User: The target is the beta-lactamase hydrolase-like protein phosphatase-like domain-containing protein from Alphaproteobacteria: MTQPKRLSDRLSVTPQIDPADMQELAAAGFRSVISNRPDGEEPDQPDWTTIERAARDAGMDARHIPVTPSAISDEDAARFRAALEELPGPIVGFCRTGARSTSLWALSNAGQRSAEELIRTAADAGYDIAALHDRLAKR

The starting design is a 64-residue minibinder: SLEQIAQYYRRGVRQYQELFRNGKMKPEYVQHFRYYRDQWRKYYQQWREQQERQGGHHFHRPDD

Predicted starting complex, target first:
């Protein structure tokens, strides 16, 4: 299992989670999982119902906030921010690679942290979100 | 063929995913699921590499 990369005290991000890995994530202390991945992106992708059931059987809360890579809206970021506030932490977020979850996190924190800080934090975790600079700087 | 072998393991992965979906996965089957998943990834990757060598530029898309 790929180790989730920490972005904040509440959120870590990772590539696709297999349902078999949910017990291990719970044992590591995660209390919630967020999928940012729409169903049907890849042939062997577990659907949301499969992910949700595996997470709950491991004792975690589960939330689905699907976004496509080219169309992450401010409304999506607001939904993600609300989930970070509402769900018990620590939280693990995922999509195909973790990049969408990282972008949502950064957009959720725009206006609270500088664009440069958000981009640097993402880069330290292995995610290049520099293309979001203007959106992050505007709010 | 590589495609046929990959599809065999993909069907197994889907069957185990259905057990997770329905809450019927048992701990003793988790290693079997991981084996099928690992074999699927192995043969699917080999098939993709074969297609790229035969198809060239059609398969060079660095997506998310």
């Amino acid at each position: 299992m790929t180790q989730p990369k920490r972005l904040s005290d509440r959120l870590s991000v990772t590539p696709q989670i297999d349902p078999a890995d949910m017990q291990e994530l719970a044992a590591a202390g995660f209390r919630s999982v967020i999928s940012n991945r729409p169903d049907g992106e890849e042939p062997d992708q577990p659907d949301w119902t499969t992910i949700e059931r595996a997470a709950r059987d491991a004792g975690m809360d589960a939330r689905h906030i699907p976004v496509t890579p080219s169309a992450i809206s401010d409304e999506d970021a607001a939904r993600f921010r609300a989930a970070l506030e509402e769900l018990p932490g620590p939280i693990v977020g995922f999509c195909r690679t973790g990049a969408r979850s990282t972008s949502l996190w950064a957009l959720s924190n725009a206006g609270q942290r500088s664009a440069e800080e958000l981009i640097r934090t993402a880069a330290d975790a292995g995610y290049d979100i520099a293309a979001l600079h203007d959106r992050l700087a505007k709010r | 063929s590589l495609e046929q072998i990959a599809q065999y393991y993909r069907r197994g992965v889907r069957q185990y995913q259905e057990l997770f979906r329905n809450g019927k996965m048992k701990p003793e089957y988790v290693q079997h699921f991981r084996y099928y998943r690992d074999q699927w990834r192995k043969y699917y990757q080999q098939w993709r590499e074969q297609q790229e060598r035969q198809g060239g530029h059609h398969f060079h898309r660095p997506d998310d």

Where do they meet?

Reply: The binder's two helices lie against target Asp18 to Asp21 and Pro43 to Arg53, a surface mixing acidic side chains with exposed prolines. All structures and outcomes here are model predictions, so experiments might show something different.

User: Binder Phe20 rests on target Pro19 and Ala20, while Asp63 in the binder's tail has no stable partner. What does F20V/D63E do to affinity?

Reply: Predicted affinity decreases, and no reliable pose emerges. Valine may be too short to cover that nonpolar patch, though the mutations aren't separated. The start remains the baseline.

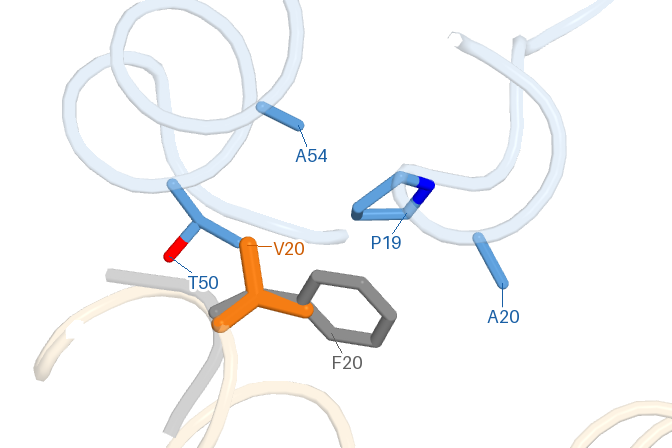
F20V, with the old side chain gray, the new one orange, and target Pro19, Ala20, Thr50 and Ala54 blue. Each close-up shows one of several predicted models, with close polar atoms joined by dashes; the description keeps to bonds found in a majority of the models.

User: Binder Trp40, in helix 2, touches and hydrogen-bonds to target Asp44. How does W40Y compare?

Reply: It is predicted to bind more tightly and becomes the baseline. Tyrosine touches Asp44 without the hydrogen bond, while binder Phe33 gains target Pro19 and binder Asp64 gains target Arg96. A smaller ring may seat better.

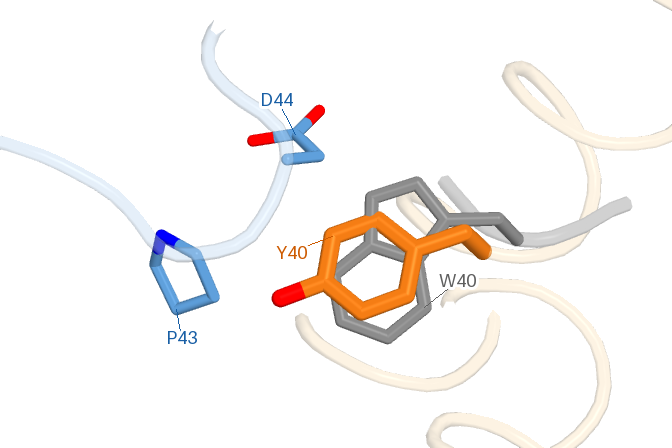
W40Y beside target Pro43 and Asp44.

User: Binder Arg37 lies against target Asp18 in a salt bridge. Would R37M leave binding unaffected?

Reply: No, predicted binding drops sharply, and the binder can't be placed with confidence. Methionine is long but uncharged, so the lost charge pairing is the likely cause.

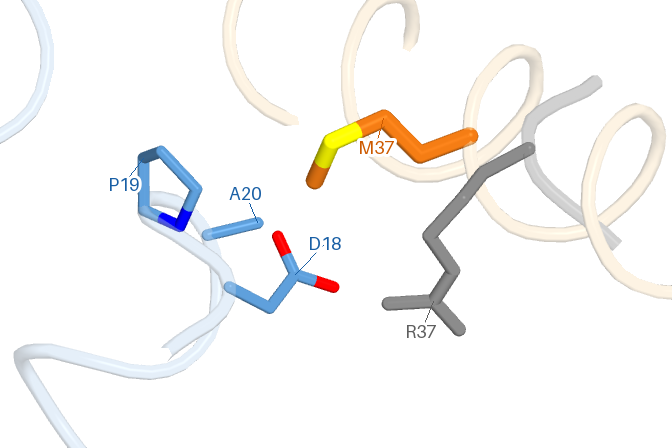
R37M beside target Asp18, Pro19 and Ala20.

User: Binder Arg10, in helix 1, touches target Pro43 and hydrogen-bonds to its backbone. How does binding shift, if at all, with R10F?

Reply: It hardly shifts in the prediction, so arginine stays. The ring lies on target Pro43 and Asp44, perhaps offsetting the hydrogen bonds to Pro43 lost here and at binder Arg14.

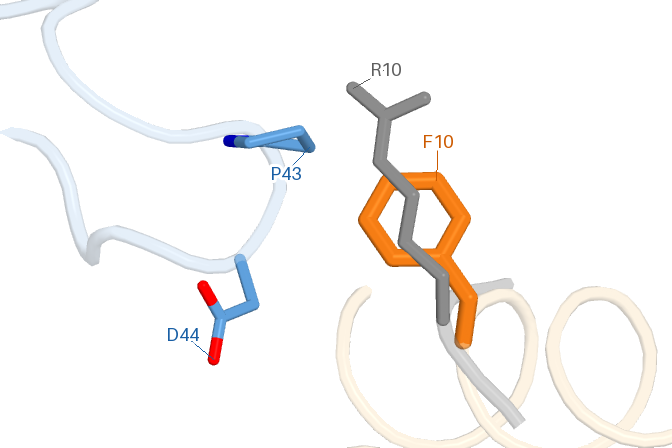
R10F beside target Pro43 and Asp44.

User: Binder Arg21 pairs with target Asp47 and touches Thr49 and Thr50. Binder Asp64 pairs with target Arg96 and Arg100 and hydrogen-bonds to Thr97. Would R21S/D64L be preferred?

Reply: No, the baseline is predicted to bind far better, and the variant's pose is uncertain. Both mutations remove charges that complement the target, so either could contribute.

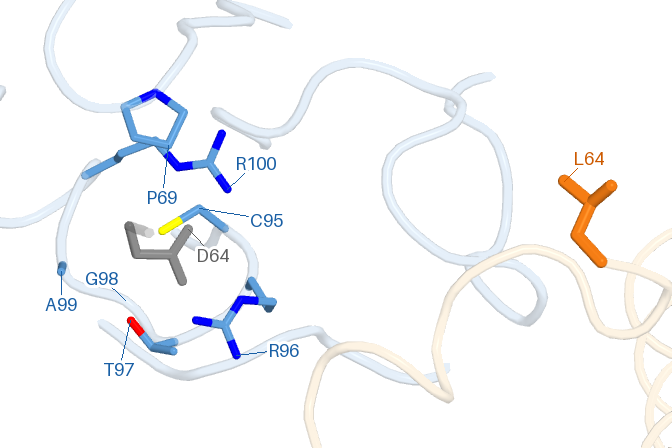
D64L, overlaid on the earlier pose, near target Arg96, Thr97 and Arg100.

User: Is R21Y, which puts a ring in place of that partner of target Asp47, favourable?

Reply: No, it is computed to be strongly unfavourable, with no dependable pose. Tyrosine's bulk apparently can't substitute for a positive charge beside the aspartate.

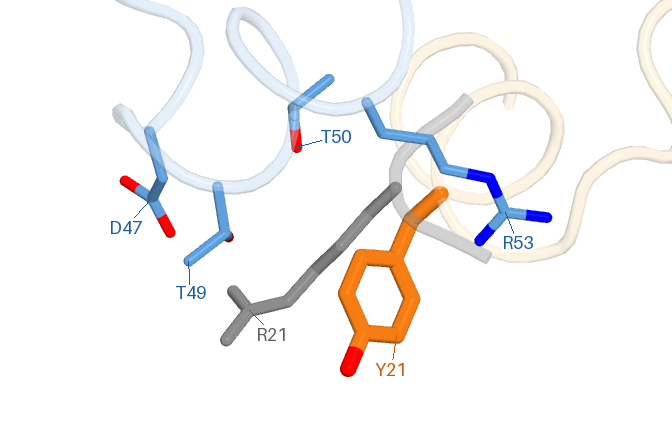
R21Y among target Asp47, Thr49, Thr50 and Arg53.

User: Binder Arg34 bridges to target Asp21 and Glu24 and hydrogen-bonds to the Ala20 backbone. Evaluate R21S/R34A, which also replaces the partner of target Asp47.

Reply: Predicted affinity decreases greatly, and the placement becomes unreliable. Removing positive charge from both helices probably suits this acidic surface poorly, but this step can't apportion the loss.

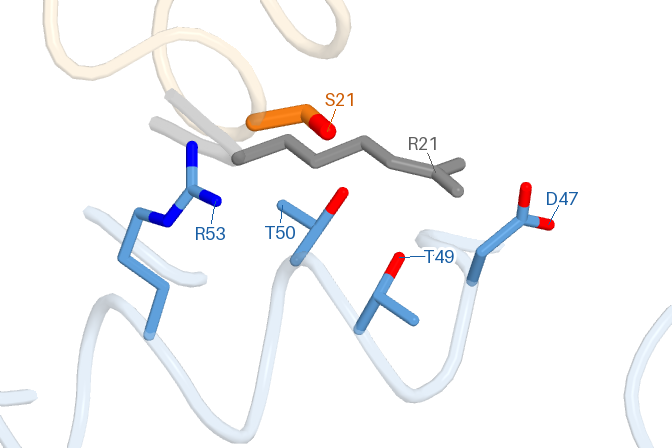
R21S among target Asp47, Thr49, Thr50 and Arg53.

User: Binder Arg10 still sits on target Pro43. Describe how R10L binds compared with the baseline.

Reply: It binds far more tightly in the model and is carried forward. Leucine rests on target Pro43 and Asp44, while binder Asp64 releases target Arg96. Phenylalanine reaches the same residues without a gain, so the contacts alone don't explain it; leucine's smaller, branched shape may fit better.

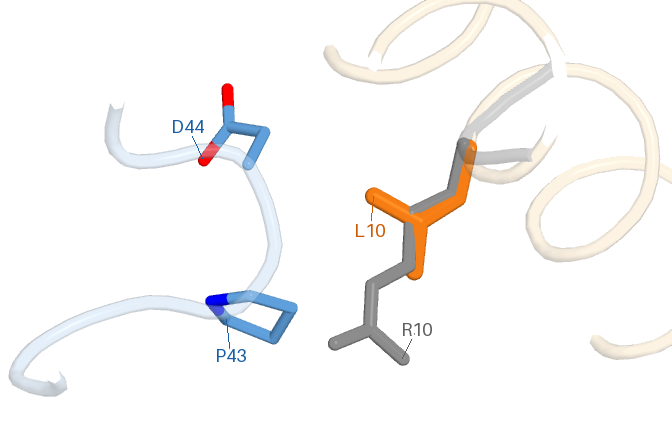
R10L beside target Pro43 and Asp44.

User: Binder Arg14 hydrogen-bonds to the backbone of target Pro43. Is it true that R14V leaves binding unaffected?

Reply: No, binding is expected to fall steeply, and no trustworthy pose remains. Valine's short side chain can't donate that bond and is less suited to a helix; either may matter.

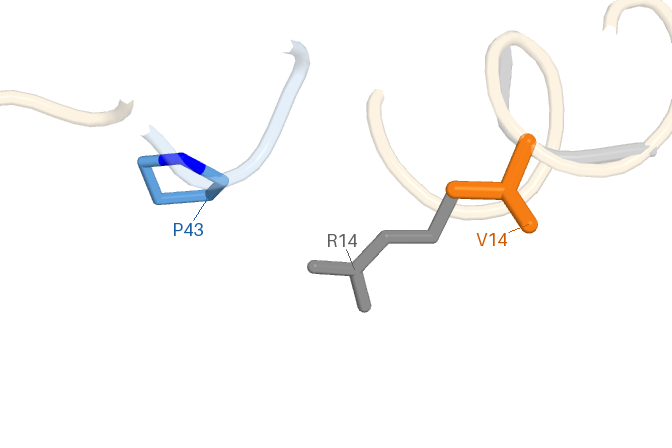
R14V, overlaid on the earlier pose, near target Pro43.

User: Binder Phe33 covers target Asp18, Pro19 and Ala20, and binder Tyr40 touches target Asp44. Does binding shift with F33Y/Y40F?

Reply: Predicted binding shifts upward, and both mutations join the baseline. Tyr33 gives up Pro19 but hydrogen-bonds to Asp18. Phe40 keeps Asp44 and reaches target Pro43, as does binder Tyr44. A hydroxyl may be more useful at 33 than at 40, though neither mutation can take the credit alone.

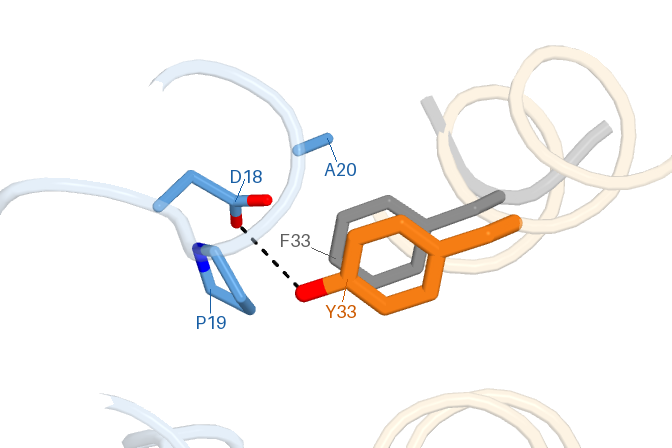
F33Y beside target Asp18, Pro19 and Ala20.

User: Binder Arg21 now hydrogen-bonds to target Thr50 as well as pairing with Asp47. Would R21S alone be preferred?

Reply: No, the baseline is predicted to bind better. Serine keeps only a touch on Thr50. Like the tyrosine result, this suggests the position needs both reach and positive charge.

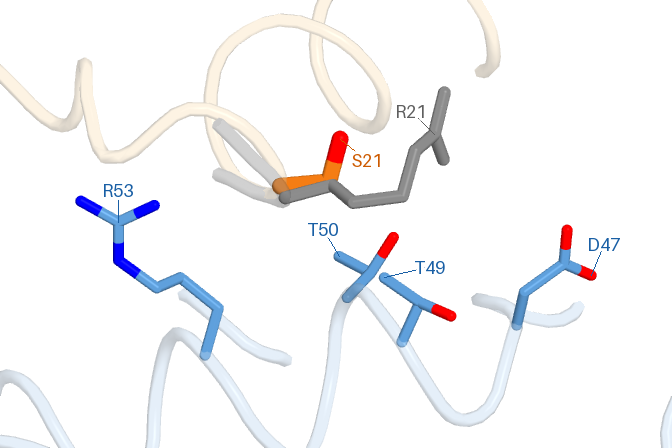
R21S with target Asp47, Thr49, Thr50 and Arg53.

User: Is R14K favourable, at the arginine that bonds to the backbone of target Pro43?

Reply: It is predicted to be neutral and isn't kept. Lysine hydrogen-bonds to the backbones of target Pro43 and Gln45, although the binder's tail loses contacts. Given the valine result, a long hydrogen-bond donor seems to be what matters.

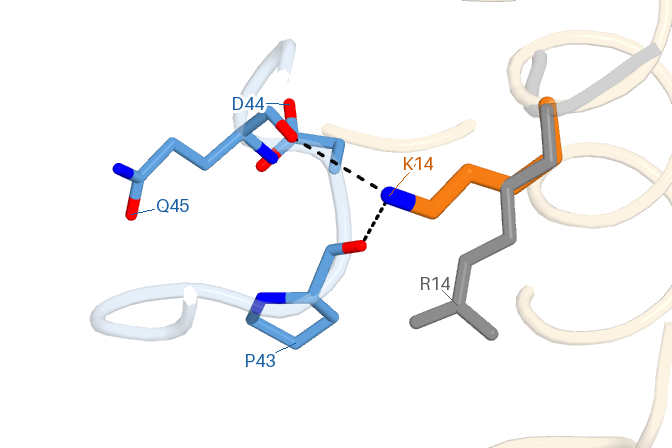
R14K beside target Pro43, Asp44 and Gln45.

User: Binder Tyr33 contacts target Asp18 and Ala20, and binder Asp64 holds target Arg96, Thr97 and Arg100. Evaluate Y33K/D64Q.

Reply: Computed affinity decreases greatly. Lys33 forms a salt bridge with Asp18 but leaves Ala20, and Gln64 finds no lasting partner. The missing ring, the missing tail charge or both could be responsible.

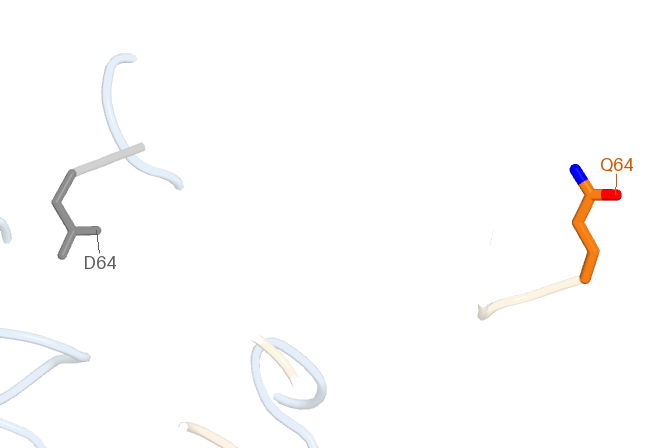
D64Q, with the old binder overlaid on the new pose and no target residue near enough to draw.

User: Binder Asn22 only grazes target Arg53. How does N22Q compare?

Reply: It is modelled to bind much as the baseline does. Gln22 hydrogen-bonds to Arg53 through its own backbone, while binder Arg21 loses its bridge to target Asp47, possibly an even trade.

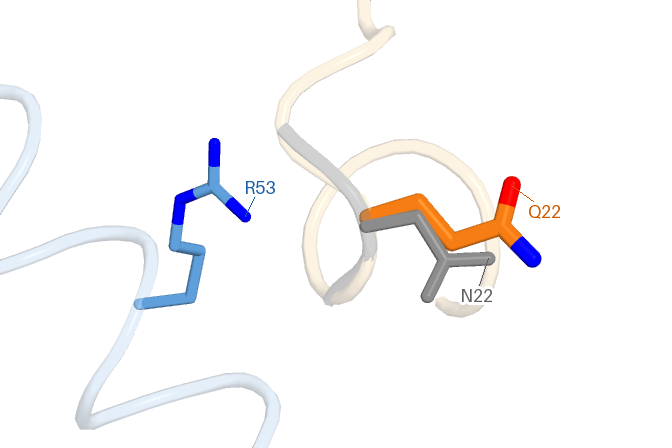
N22Q beside target Arg53.

User: Would N22M, at that same glancing contact, leave binding unaffected?

Reply: Yes, predicted binding is essentially unaffected, so Asn22 stays. The same backbone bond appears and the same bridge goes. With polar and nonpolar replacements behaving alike, this side chain probably matters little.

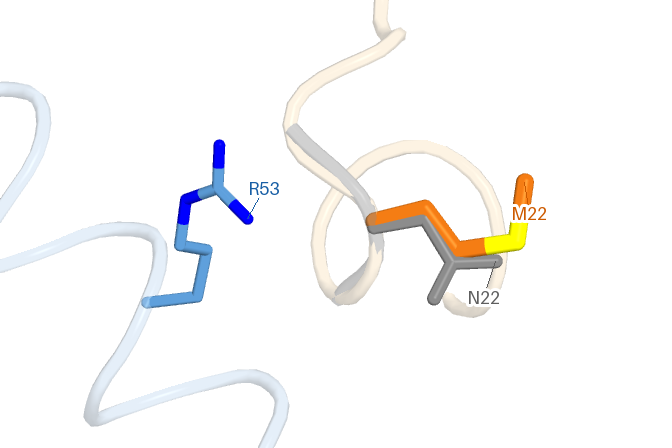
N22M beside target Arg53.

User: Binder Arg34 pairs with target Asp21 and bonds to the Ala20 backbone. Does R34L shift binding?

Reply: There is no clear predicted shift, and arginine stays. Leucine merely brushes Ala20, so those polar contacts look dispensable here, perhaps because water competes for them.

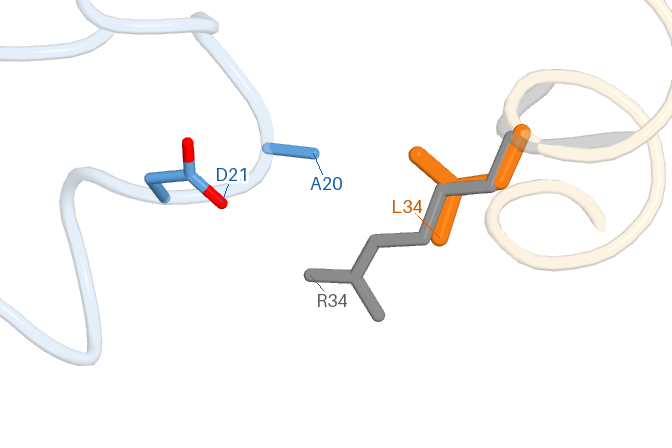
R34L beside target Ala20 and Asp21.

User: Binder Arg37 pairs with target Asp18, and binder Phe40 lies on target Pro43 and Asp44. Would R37H/F40K be preferred?

Reply: No, the baseline is expected to bind better. His37 hydrogen-bonds to Asp18 and Asp44, while Lys40 bridges to Asp44 but leaves Pro43. These polar links may not repay the lost arginine bridge and ring packing, though the two effects aren't separated.

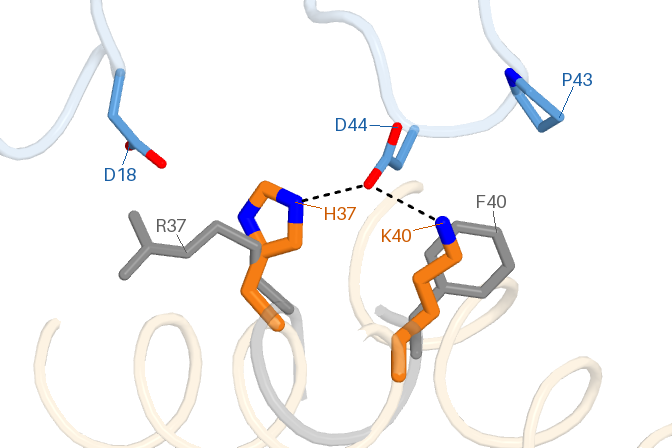
R37H/F40K with target Asp18, Pro43 and Asp44.

User: Binder Gln17 hydrogen-bonds to the backbone of target Asp44 and leans on Pro46. Is Q17A favourable?

Reply: No, it is predicted to be strongly unfavourable. Alanine only skims target Thr50, and binder Arg14 loses its bond to target Pro43. Glutamine probably helps hold helix 1 against this loop.

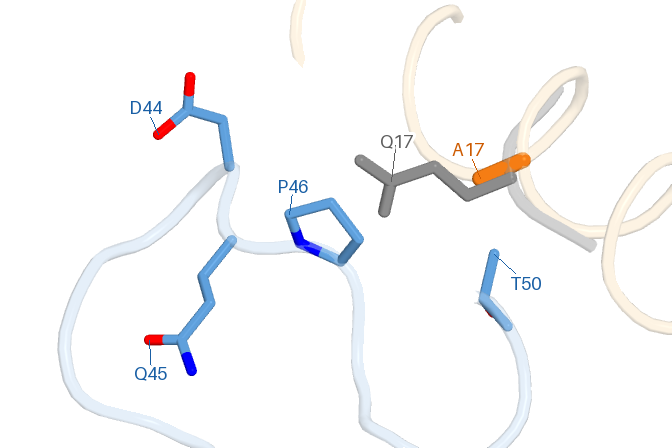
Q17A with target Asp44, Gln45, Pro46 and Thr50.

User: Evaluate F40D, which replaces the ring lying on target Pro43 and Asp44.

Reply: Predicted affinity decreases sharply, leaving no credible pose. Aspartate removes the nonpolar surface and probably repels Asp44.

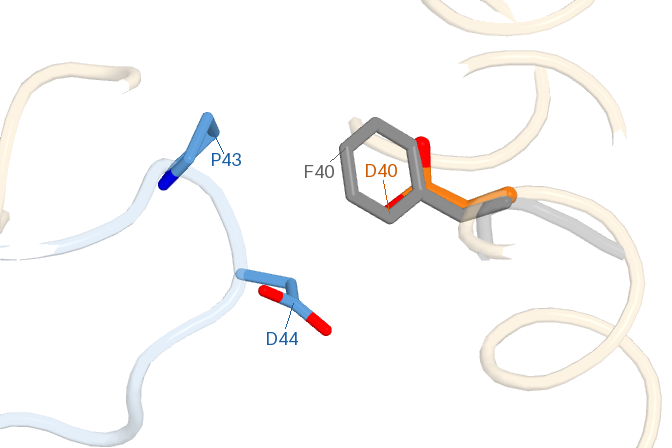
F40D, overlaid on the earlier pose, near target Pro43 and Asp44.

User: Which design ranks best overall?

Reply: The one carrying R10L/F33Y/W40F, predicted to bind far better than the start: SLEQIAQYYLRGVRQYQELFRNGKMKPEYVQHYRYYRDQFRKYYQQWREQQERQGGHHFHRPDD

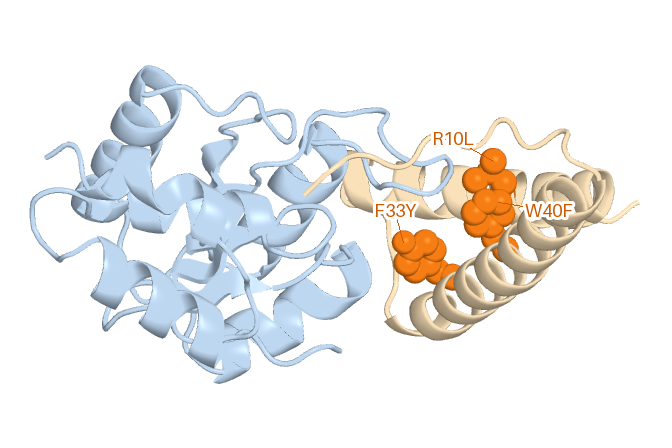
The final complex, with the target pale blue, the binder pale orange and the side chains changed by R10L/F33Y/W40F as orange spheres.

User: What does this target want from a binder?

Reply: Over target Pro43 and Asp44, the predictions favour nonpolar cover: leucine at binder position 10 and a ring smaller than tryptophan at 40. That loop's backbone calls for hydrogen-bond donors, namely binder Gln17 and arginine or lysine at 14. Binder Arg21 and Arg37 are favoured opposite target Asp47 and Asp18, respectively.

Support for binder Phe20 on target Pro19 and Ala20, binder Tyr33 at target Asp18, and binder Asp64 near target Arg96 and Arg100 comes only from paired mutations, so it is less certain. Binder positions 22 and 34 tolerate the single substitutions tried.

The predictions advise against short nonpolar side chains at binder positions 14 and 17, removing the positive charge at 21 or 37, and placing an acid at 40.